The target is a secretion system C-terminal sorting domain-containing protein from Neptunitalea chrysea.

Target sequence: MNISQLHTPINYSSDCALGVDVVEGNQTIAVYPNPTSNFITIDTPMDIDYIELYDLTGRKLNTFYTGFEKLPLDCAKGTYLLKMYASVLETKKVVVR

Starting binder, a nanobody numbered straight along its chain: EVQLVESGGGVVQPGGSLRLSCAASGSFSSINVMAWYRQAPGKQRELVALILGPDTTESADSVKGRFTISRVNAKDTVYLQMNSLRPEDTALYYCYMLDFGYRDVDTYWGQGTLVTVSS

Computed backbone of the complex, before any changes:
């Protein structure tokens, strides 16, 4: 890994808050709860190969290969992007509050 | 491929204001972060502000309350409103895009626009 493990210094809170940012209708993959406090569920009929979690500066924070019914997220407050690799690529905004 | 073209740099007195613009063109997804970075002589390039959407922005502590990032998606343009400018804001300001909507996370830089704050 030749990329810095740290990104912009910000004040973190360990608290995450609930909310909903799920888009209804023409989606093939649903992610909830969003916002979340500590975990998310990936709901899809598709077989997911893996999921990458990014912060908004483009730093990859984690890669998940299993456990999609209850994916643990770090509880730093902020906005993140999930890139989900299945038969199609989807990217969704996930808010940790 | 994406091209980012900055404009709006110039010379301004301390306490003054400038608005930088960055126009994006080419092929990019709707899931992208646009940002402003700056680099003063002899210093590392630093993040100034970023925007994913109207409710999703971040700014460096050194510019909070003075600089505001915004974007107009219909024009594929991001702005940096810089108020209460100080000599330490003197730098080359770069537009930056992260595109998350494709298989790889793609990154793009503009050429930079110079901001000089001096008496």
């Amino acid at each position: 890994m030749n990329i810095s493990q740290l990104h912009t210094p910000i004040n973190y809170s360990s608290d995450c808050a609930l909310g909903v940012d799920v888009v209804e209708g023409n989606q093939t993959i649903a992610v909830y709860p969003n916002p979340t406090s500590n975990f998310i569920t990936i709901d899809t009929p598709m077989d997911i190969d893996y999921i990458e979690l990014y912060d908004l500066t483009g730093r990859k924070l984690n890669t998940f290969y299993t456990g999609f019914e209850k994916l643990p997220l770090d509880c730093a407050k902020g906005t993140y992007l999930l890139k989900m690799y299945a038969s199609v690529l989807e990217t969704k905004k996930v808010v940790v509050r | 491929e994406v091209q980012l073209v900055e404009s709006g740099g110039g010379v301004v007195q301390p306490g003054g204001s400038l608005r930088l613009s960055c126009a994006a063109s080419g092929s990019f997804s709707s899931i992208n972060v646009m940002a402003w970075y700056r680099q003063a002589p002899g210093k590392q390039r630093e993040l100034v502000a970023l925007i994913l959407g109207p409710d999703t922005t971040e700014s460096a502590d050194s510019v909070k309350g003075r600089f505001t990032i915004s974007r107009v998606n219909a024009k594929d343009t991001v702005y940096l409103q810089m108020n209460s400018l100080r000599p330490e804001d003197t730098a080359l300001y770069y537009c930056y895009m992260l595109d998350f909507g494709y298989r790889d996370v793609d990154t793009y830089w503009g050429q930079g626009t110079l901001v000089t704050v001096s008496s």

Every structure and binding outcome here is computed, not measured, and could be wrong.

Design 1: R103F/D104E

Problem: R103 and D104 are neighbors in the binder's CDR3. What's the predicted binding verdict on R103F/D104E, made in the starting binder?

Solution: Unfavorable: weaker binding is predicted, and the starting binder stays the running best. R103 rests against the target's Y85 and its backbone hydrogen-bonds there; F103 only grazes K83 and Y85. E104, like D104, just brushes K83. The pose shifts, and F100 loses its backbone hydrogen bonds to K83 and T91. Those losses probably outweigh a new backbone bond from G101 to K83, but the two edits can't be separated.

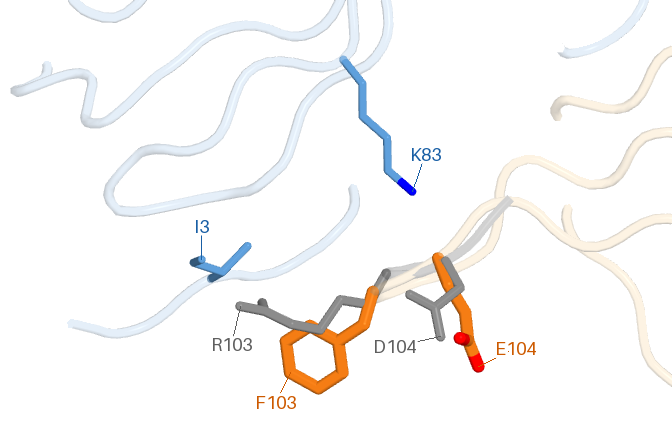
R103F/D104E with target residues I3 and K83; the old side chains are gray, the new ones orange and the target's residues blue. These views use one predicted model apiece and draw its polar contacts as dashes; only those that persist from model to model count as bonds in the text.

Design 2: L52Q/R103F

Problem: This design pairs a CDR2 edit, L52Q, with R103F in CDR3. Might the L52Q/R103F variant be expected to bind the target more poorly?

Solution: Yes, much poorer binding is expected, and the running best stands. In it, L52 lies against the target's K93, and R103 holds Y85. The model finds no placement it trusts for either replacement, so there are no new contacts to read. Glutamine is more polar than leucine, which may not suit this spot, but R103F could be just as much to blame.

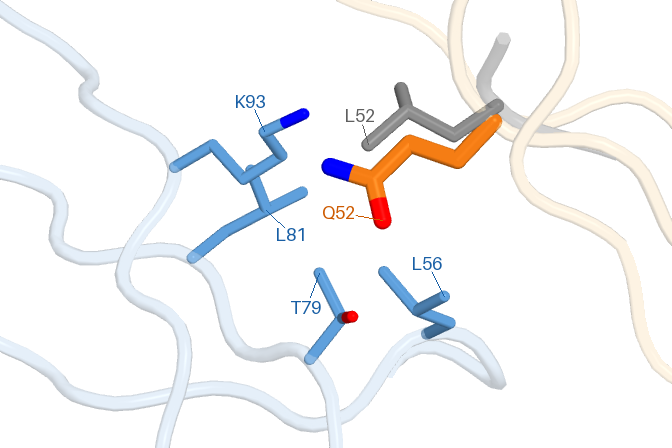
L52Q laid onto the earlier pose, with target residues L56, T79, L81 and K93.

Design 3: D106N

Problem: D106 sits late in CDR3. After D106N, is the binder predicted to bind the target more or less avidly?

Solution: Apparently neither; predicted binding looks unchanged, and the edit is not carried forward. D106 has no lasting contact with the target, and N106 has none either, although the pose shifts a little. Removing a negative charge that touches nothing probably matters little.

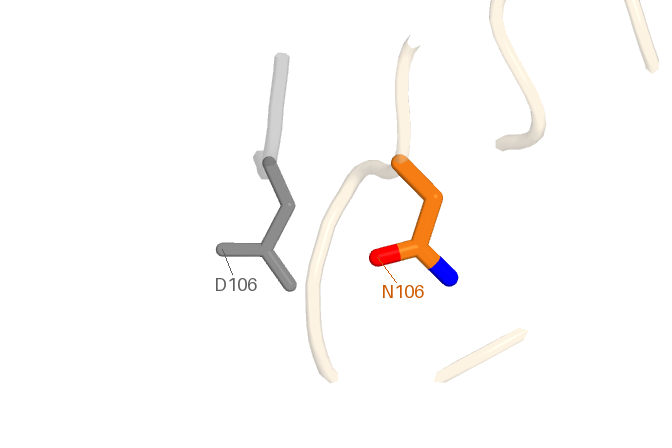
D106N, with no target residue close enough to be drawn.

Design 4: L98H

Problem: L98 is in CDR3, where it touches the target's T57 and G58. Any predicted binding penalty from L98H?

Solution: None; it's a predicted bonus, and L98H joins the running best. H98 keeps G58 but gives up T57, which L50 now reaches. The larger change is at R103: its side chain now hydrogen-bonds to the backbone of A86 and touches L89 as well as Y85. Some backbone bonds are lost in exchange, from F100 to K83 and from R103 to Y85. The gain may therefore come more from the arginine's new contacts than from the histidine's own.

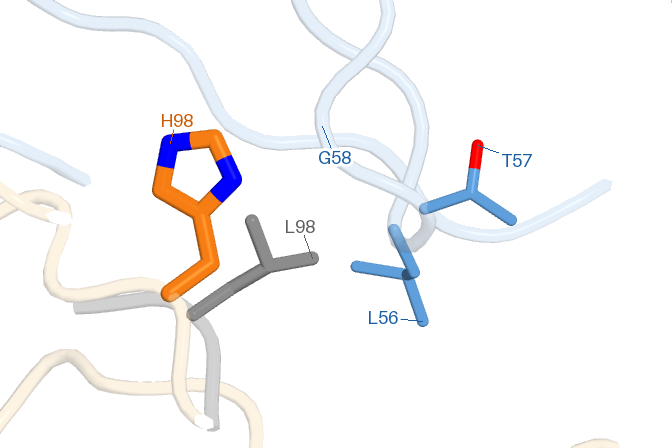
L98H with target residues L56, T57 and G58.

Design 5: L52Y/H98L

Problem: Imagine a version of this binder that differs from the running best only by L52Y/H98L, the second edit restoring the original leucine. How would its predicted affinity for the target compare?

Solution: Much lower than the running best, which is kept. L52 touches L81 and K93, while Y52 keeps only L81. L98 regains T57, but the shifted pose costs L50 its contact with T57, and F100 and Y102 their backbone hydrogen bonds to T91 and K83. Tyrosine's bulk may disturb the fit, though undoing H98 may also contribute.

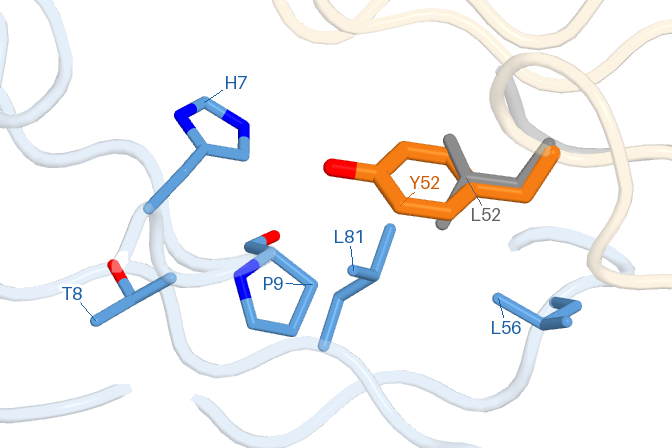
L52Y with target residues H7, T8, P9, L56 and L81.

Design 6: Y96H/R103F

Problem: Both edits fall in CDR3, Y96 near its start and R103 further along. If you tried Y96H/R103F in the binder, what outcome for binding would you anticipate?

Solution: A large decline is predicted, so the running best stands. Y96 only grazes T57, and H96 has no steady contact. R103 gives up more: its contacts with Y85 and L89 and its hydrogen bond to the backbone of A86 are replaced by F103's light touch on K83 and Y85. H98 gains a hydrogen bond to the backbone of T57, but F100 loses its backbone bond to T91. Phenylalanine's side chain can't hydrogen-bond as arginine's does, which may explain part of the drop.

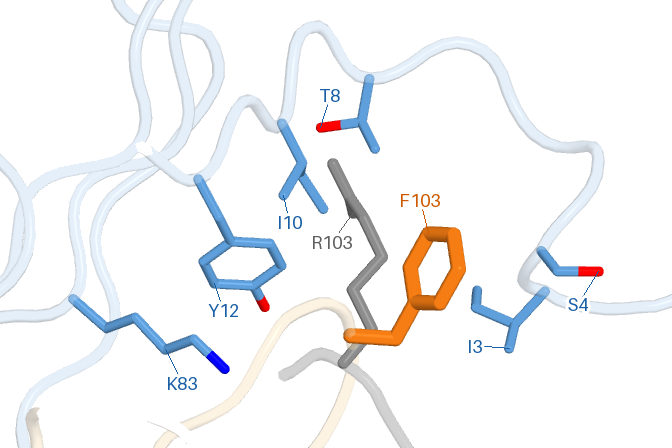
R103F with target residues I3, S4, T8, I10, Y12 and K83.

Design 7: E58Q/D106N

Problem: E58 is in CDR2 and D106 in CDR3. What's the predicted binding verdict on E58Q/D106N?

Solution: Favorable: stronger binding is predicted, and both edits enter the running best. E58 merely brushes L56 and T79, whereas Q58 settles against L56. Residue 106 touches nothing before or after. D106N made no real difference by itself in the starting binder, so E58Q is the likelier source of the gain, perhaps because an uncharged side chain sits more easily beside a leucine.

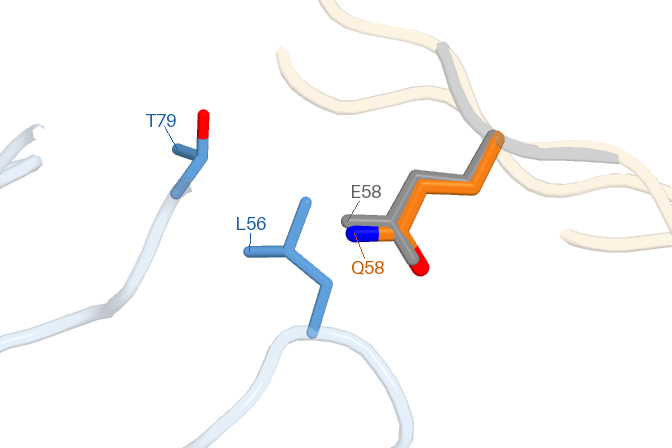
E58Q with target residues L56 and T79.

Design 8: L50S/F100R

Problem: L50 is in CDR2 and F100 in CDR3. Might the L50S/F100R variant be expected to bind the target more poorly?

Solution: Yes, far poorer binding is expected, and the running best is unchanged. L50 lies against L56 and T57; F100 covers Y54, L81 and T91 and makes a backbone hydrogen bond to T91. Neither replacement gets a placement the model trusts. Both edits swap a greasy side chain for a polar or charged one, a plausible reason for the loss, though their shares are unknown.

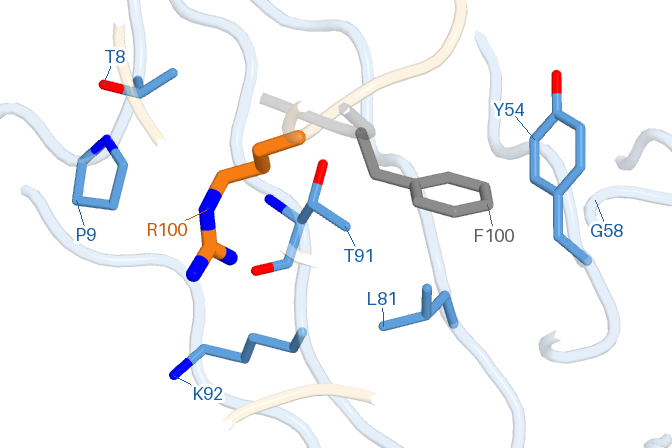
F100R laid onto the earlier pose, with target residues T8, P9, Y54, G58, L81, T91 and K92.

Design 9: S29V/D104W

Problem: S29 is in CDR1 and D104 in CDR3. After S29V/D104W, is the binder predicted to bind the target more or less avidly?

Solution: Much less avidly, it seems, so neither edit is kept. Yet position 29 has no steady contact before or after, and W104 grazes K83 just as D104 does. The pose shifts, and F100 even gains contact with K83. The contacts don't account for so large a drop.

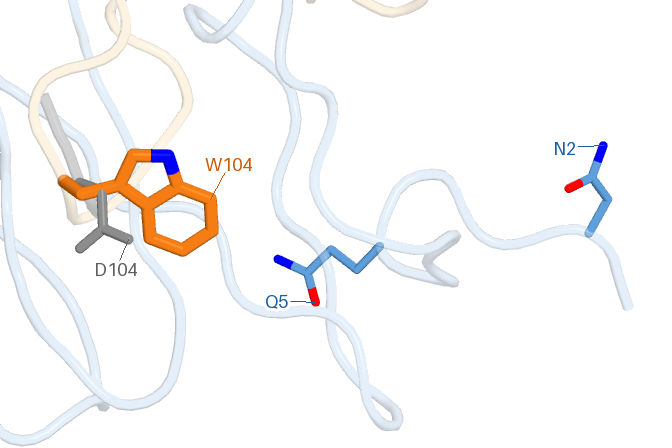
D104W with target residues N2 and Q5.

Design 10: T56V/R103P

Problem: T56 is in CDR2, and R103 is in CDR3. Any predicted binding penalty from T56V/R103P?

Solution: Yes, a large one, and the running best holds. T56 touches T79 and hydrogen-bonds to K93; V56 keeps only T79. P103 makes backbone hydrogen bonds to K83 and Y85, but R103's contacts with Y85 and L89 and its bond to the backbone of A86 are gone. As the pose shifts, L50 leaves T57, L52 leaves K93, and I31 moves from T91 to D21. Both edits remove a side chain that was hydrogen-bonding, which probably hurts.

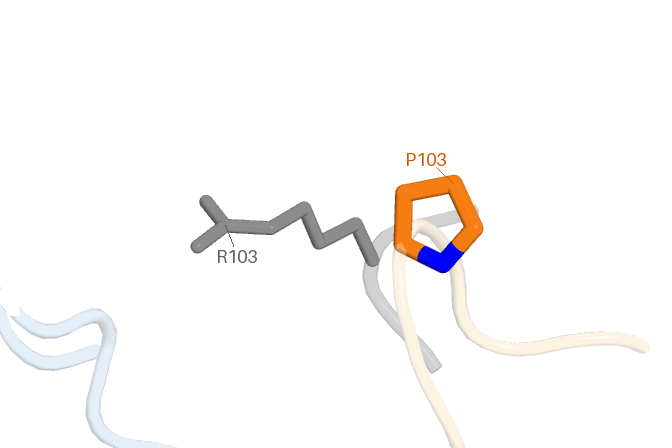
R103P, with no target residue close enough to be drawn.

Design 11: V105T

Problem: V105 is in CDR3. Imagine a version of this binder that differs from the running best only by V105T. How would its predicted affinity for the target compare?

Solution: Comparable, roughly unchanged, and the edit is not carried forward. In the running best, V105 has no steady contact with the target, and T105 makes none either. With nothing gained or lost at the interface, a flat result is unsurprising.

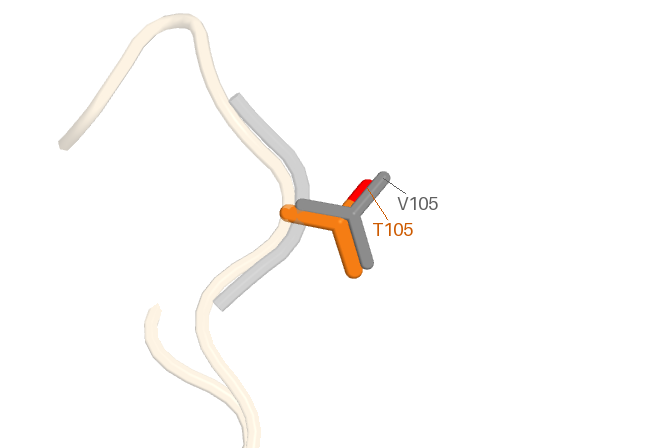
V105T, with no target residue close enough to be drawn.

Design 12: H98L/R103P

Problem: This design restores the original leucine at 98 and puts proline at 103, both in CDR3. If you tried H98L/R103P in the binder, what outcome for binding would you anticipate?

Solution: A large decline is predicted, so the running best remains. L98 touches T57 and G58, where H98 only grazes G58. P103 offers backbone hydrogen bonds to K83 and Y85 but lacks the arginine's side-chain contacts. Y102 gains a hydrogen bond to the backbone of M84, while L50, L52 and Q58 lose contacts with T57, L81 and L56. The extra leucine contact evidently doesn't compensate, perhaps because the arginine's long, charged side chain is missing.

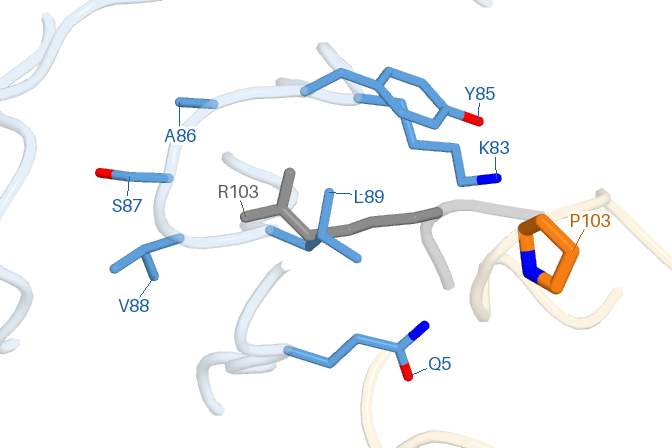
R103P with target residues Q5, K83, Y85, A86, S87, V88 and L89.

Design 13: R103K

Problem: Here R103 in CDR3 changes alone, to the other long, positively charged residue. What's the predicted binding verdict on R103K?

Solution: Unfavorable: weaker binding is predicted, and R103 stays in the running best. K103 still rests against Y85 and L89, but the hydrogen bond to the backbone of A86 disappears. With charge and neighbors retained, that missing bond is the likeliest reason for the drop.

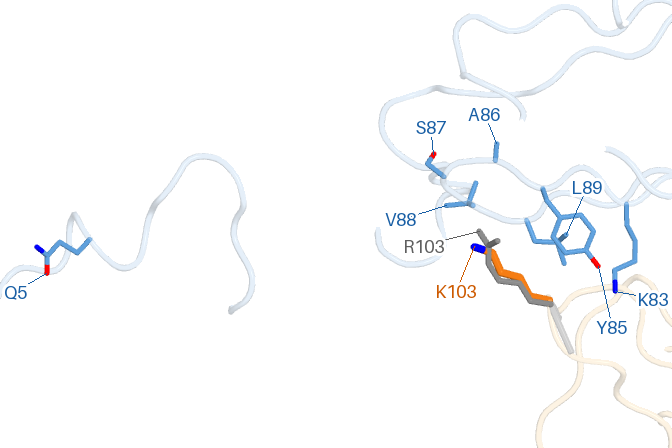
R103K with target residues Q5, K83, Y85, A86, S87, V88 and L89.

Design 14: T56D/D104G

Problem: T56 is in CDR2 and D104 in CDR3. Might the T56D/D104G variant be expected to bind the target more poorly?

Solution: No; it should bind better, by prediction, and both edits join the running best. D56 still touches T79, now hydrogen-bonds to it, and forms a salt bridge with K93. G104's backbone hydrogen-bonds to K83, which D104 only grazed. L52 loses L81 and Q58 loses its firm hold on L56. A negative charge facing a lysine is a sensible reason for a gain, but the glycine may share the credit.

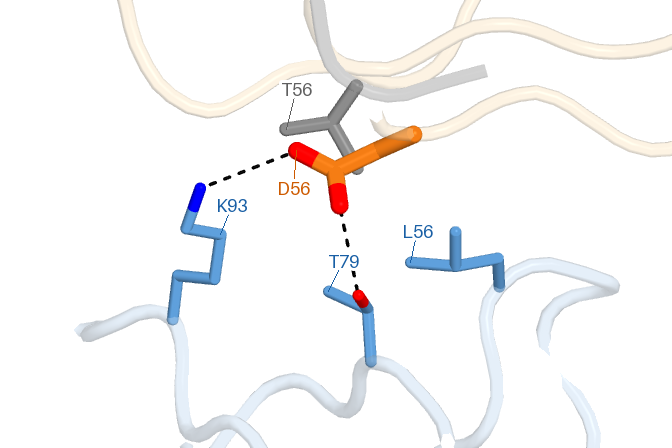
T56D with target residues L56, T79 and K93.

Design 15: F100V/G101Q

Problem: F100 and G101 are neighbors in CDR3. After F100V/G101Q, is the binder predicted to bind the target more or less avidly?

Solution: Far less avidly, it seems, and the running best stands. F100 rests on Y54 and L81 and makes a backbone hydrogen bond to T91, while G101 lightly touches L89 and T91. The model can't place either new residue with confidence. Valine is greasy too, but smaller and without an aromatic ring, so it may cover too little; G101Q could also be at fault.

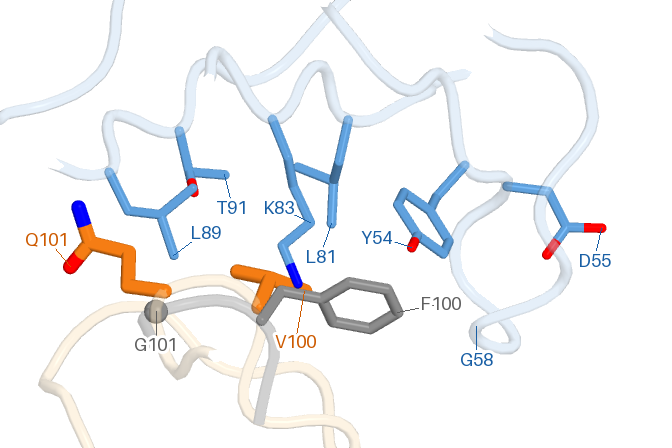
F100V/G101Q with target residues Y54, D55, G58, L81, K83, L89 and T91.

Design 16: L50I/Q58A

Problem: Both edits are in CDR2. Any predicted binding penalty from L50I/Q58A?

Solution: Yes, a large one, and neither edit is kept. I50 still touches L56 and T57, as L50 does. Q58 only brushes those same two residues, and A58 loses even that. Such small changes in contact don't explain the size of the drop.

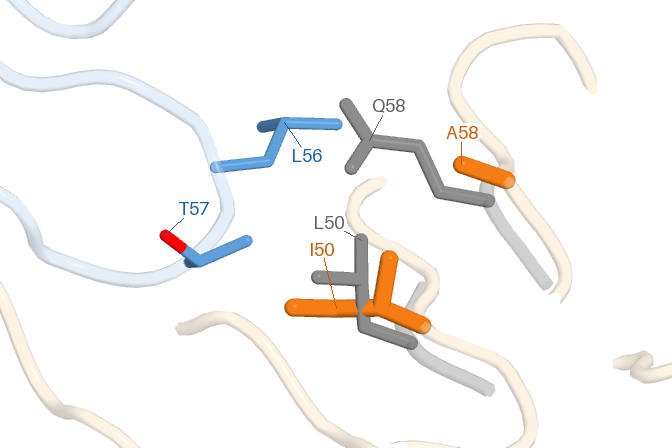
L50I/Q58A with target residues L56 and T57.

Design 17: L50S/G101M

Problem: L50 is in CDR2 and G101 in CDR3. Imagine a version of this binder that differs from the running best only by L50S/G101M. How would its predicted affinity for the target compare?

Solution: Much lower than the running best, which is retained. L50's contacts with L56 and T57 give way to a hydrogen bond from S50 to the backbone of L56. M101 gains T91, L47 reaches T57 and H98 reaches Y54, yet the prediction still falls. Serine's small, polar side chain probably can't replace leucine's greasy bulk, though M101 may do harm as well.

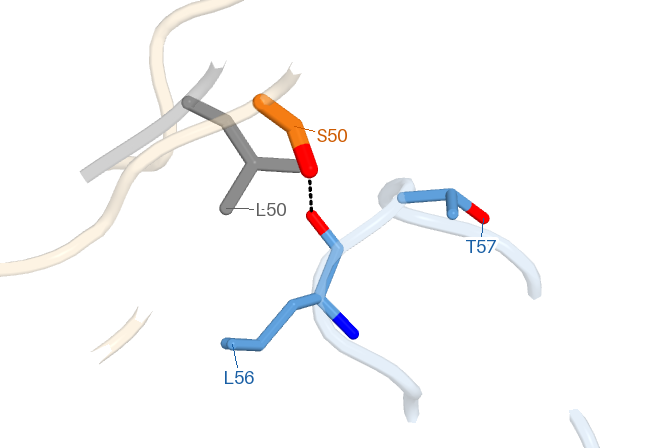
L50S with target residues L56 and T57.

Design 18: L50P/L52Y

Problem: Both edits are in CDR2, two positions apart. If you tried L50P/L52Y in the binder, what outcome for binding would you anticipate?

Solution: A large decline is predicted, and neither edit is carried forward. P50 has no steady contact, so L50's hold on L56 and T57 is gone. Y52 keeps K93 but loses L56. The pose shifts, L47 picks up T57 and F100 adds T91. Losing two leucine contacts with L56 probably costs more than those gains return.

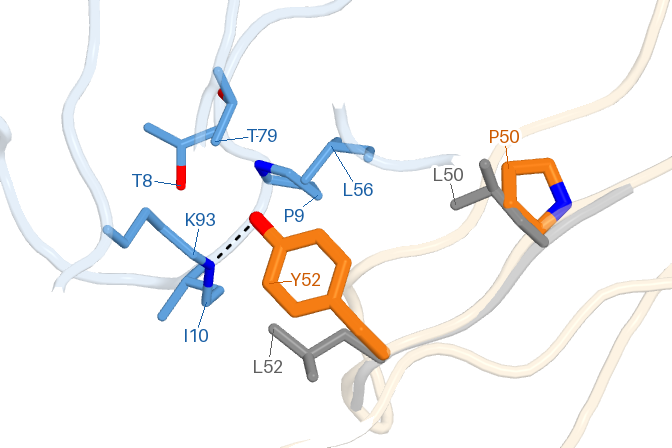
L50P/L52Y with target residues T8, P9, I10, L56, T79 and K93.

The overall best is therefore the binder from design 14, carrying T56D, E58Q, L98H, D104G and D106N. It is predicted to bind far better than the starting binder.

Final binder sequence: EVQLVESGGGVVQPGGSLRLSCAASGSFSSINVMAWYRQAPGKQRELVALILGPDDTQSADSVKGRFTISRVNAKDTVYLQMNSLRPEDTALYYCYMHDFGYRGVNTYWGQGTLVTVSS

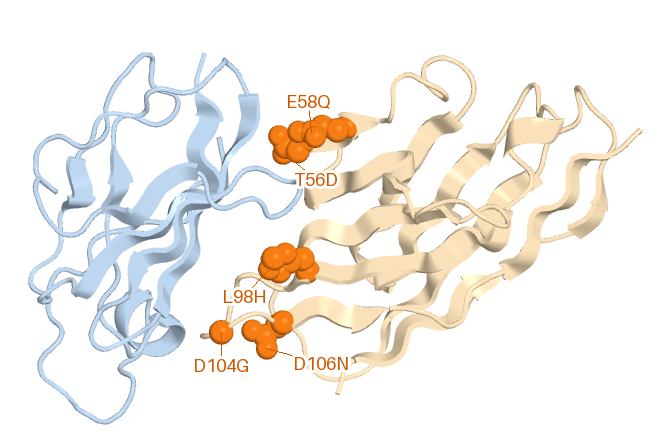
The whole final complex, target pale blue and binder pale orange, with the side chains that differ from the start as orange spheres.

What this target wants from a binder

The predictions favor greasy side chains over the target's L56, T57, Y54 and L81. Leucine is the safest choice at 50: serine, isoleucine and proline all come with large predicted losses, though always beside another edit. The same doubt applies at 52, where glutamine and tyrosine fare badly, and at 100, where arginine and valine do. Keep the phenylalanine at 100, whose backbone also bonds to T91.

Arginine at 103 has the clearest support. Lysine alone weakens predicted binding, and phenylalanine and proline appear only in losing pairs. What seems to count is a side chain that touches Y85 and L89 and also hydrogen-bonds to the backbone of A86.

Near the target's K93, an acidic residue at 56 looks favorable. At 104, glycine appears in a winning pair, while glutamate and tryptophan appear in losing ones. Histidine at 98 helps on its own, and glutamine at 58 probably helps too. Positions 105 and 106 touch nothing steadily in the final binder, and the single edits tried there barely matter. I31, against T91, and Y102, with its backbone bond to K83, also belong to the interface but were never varied, so their best side chains remain open.

Above all, avoid trading the leucines at 50 and 52 or the phenylalanine at 100 for polar side chains, and avoid giving up R103 for the sake of new contacts elsewhere.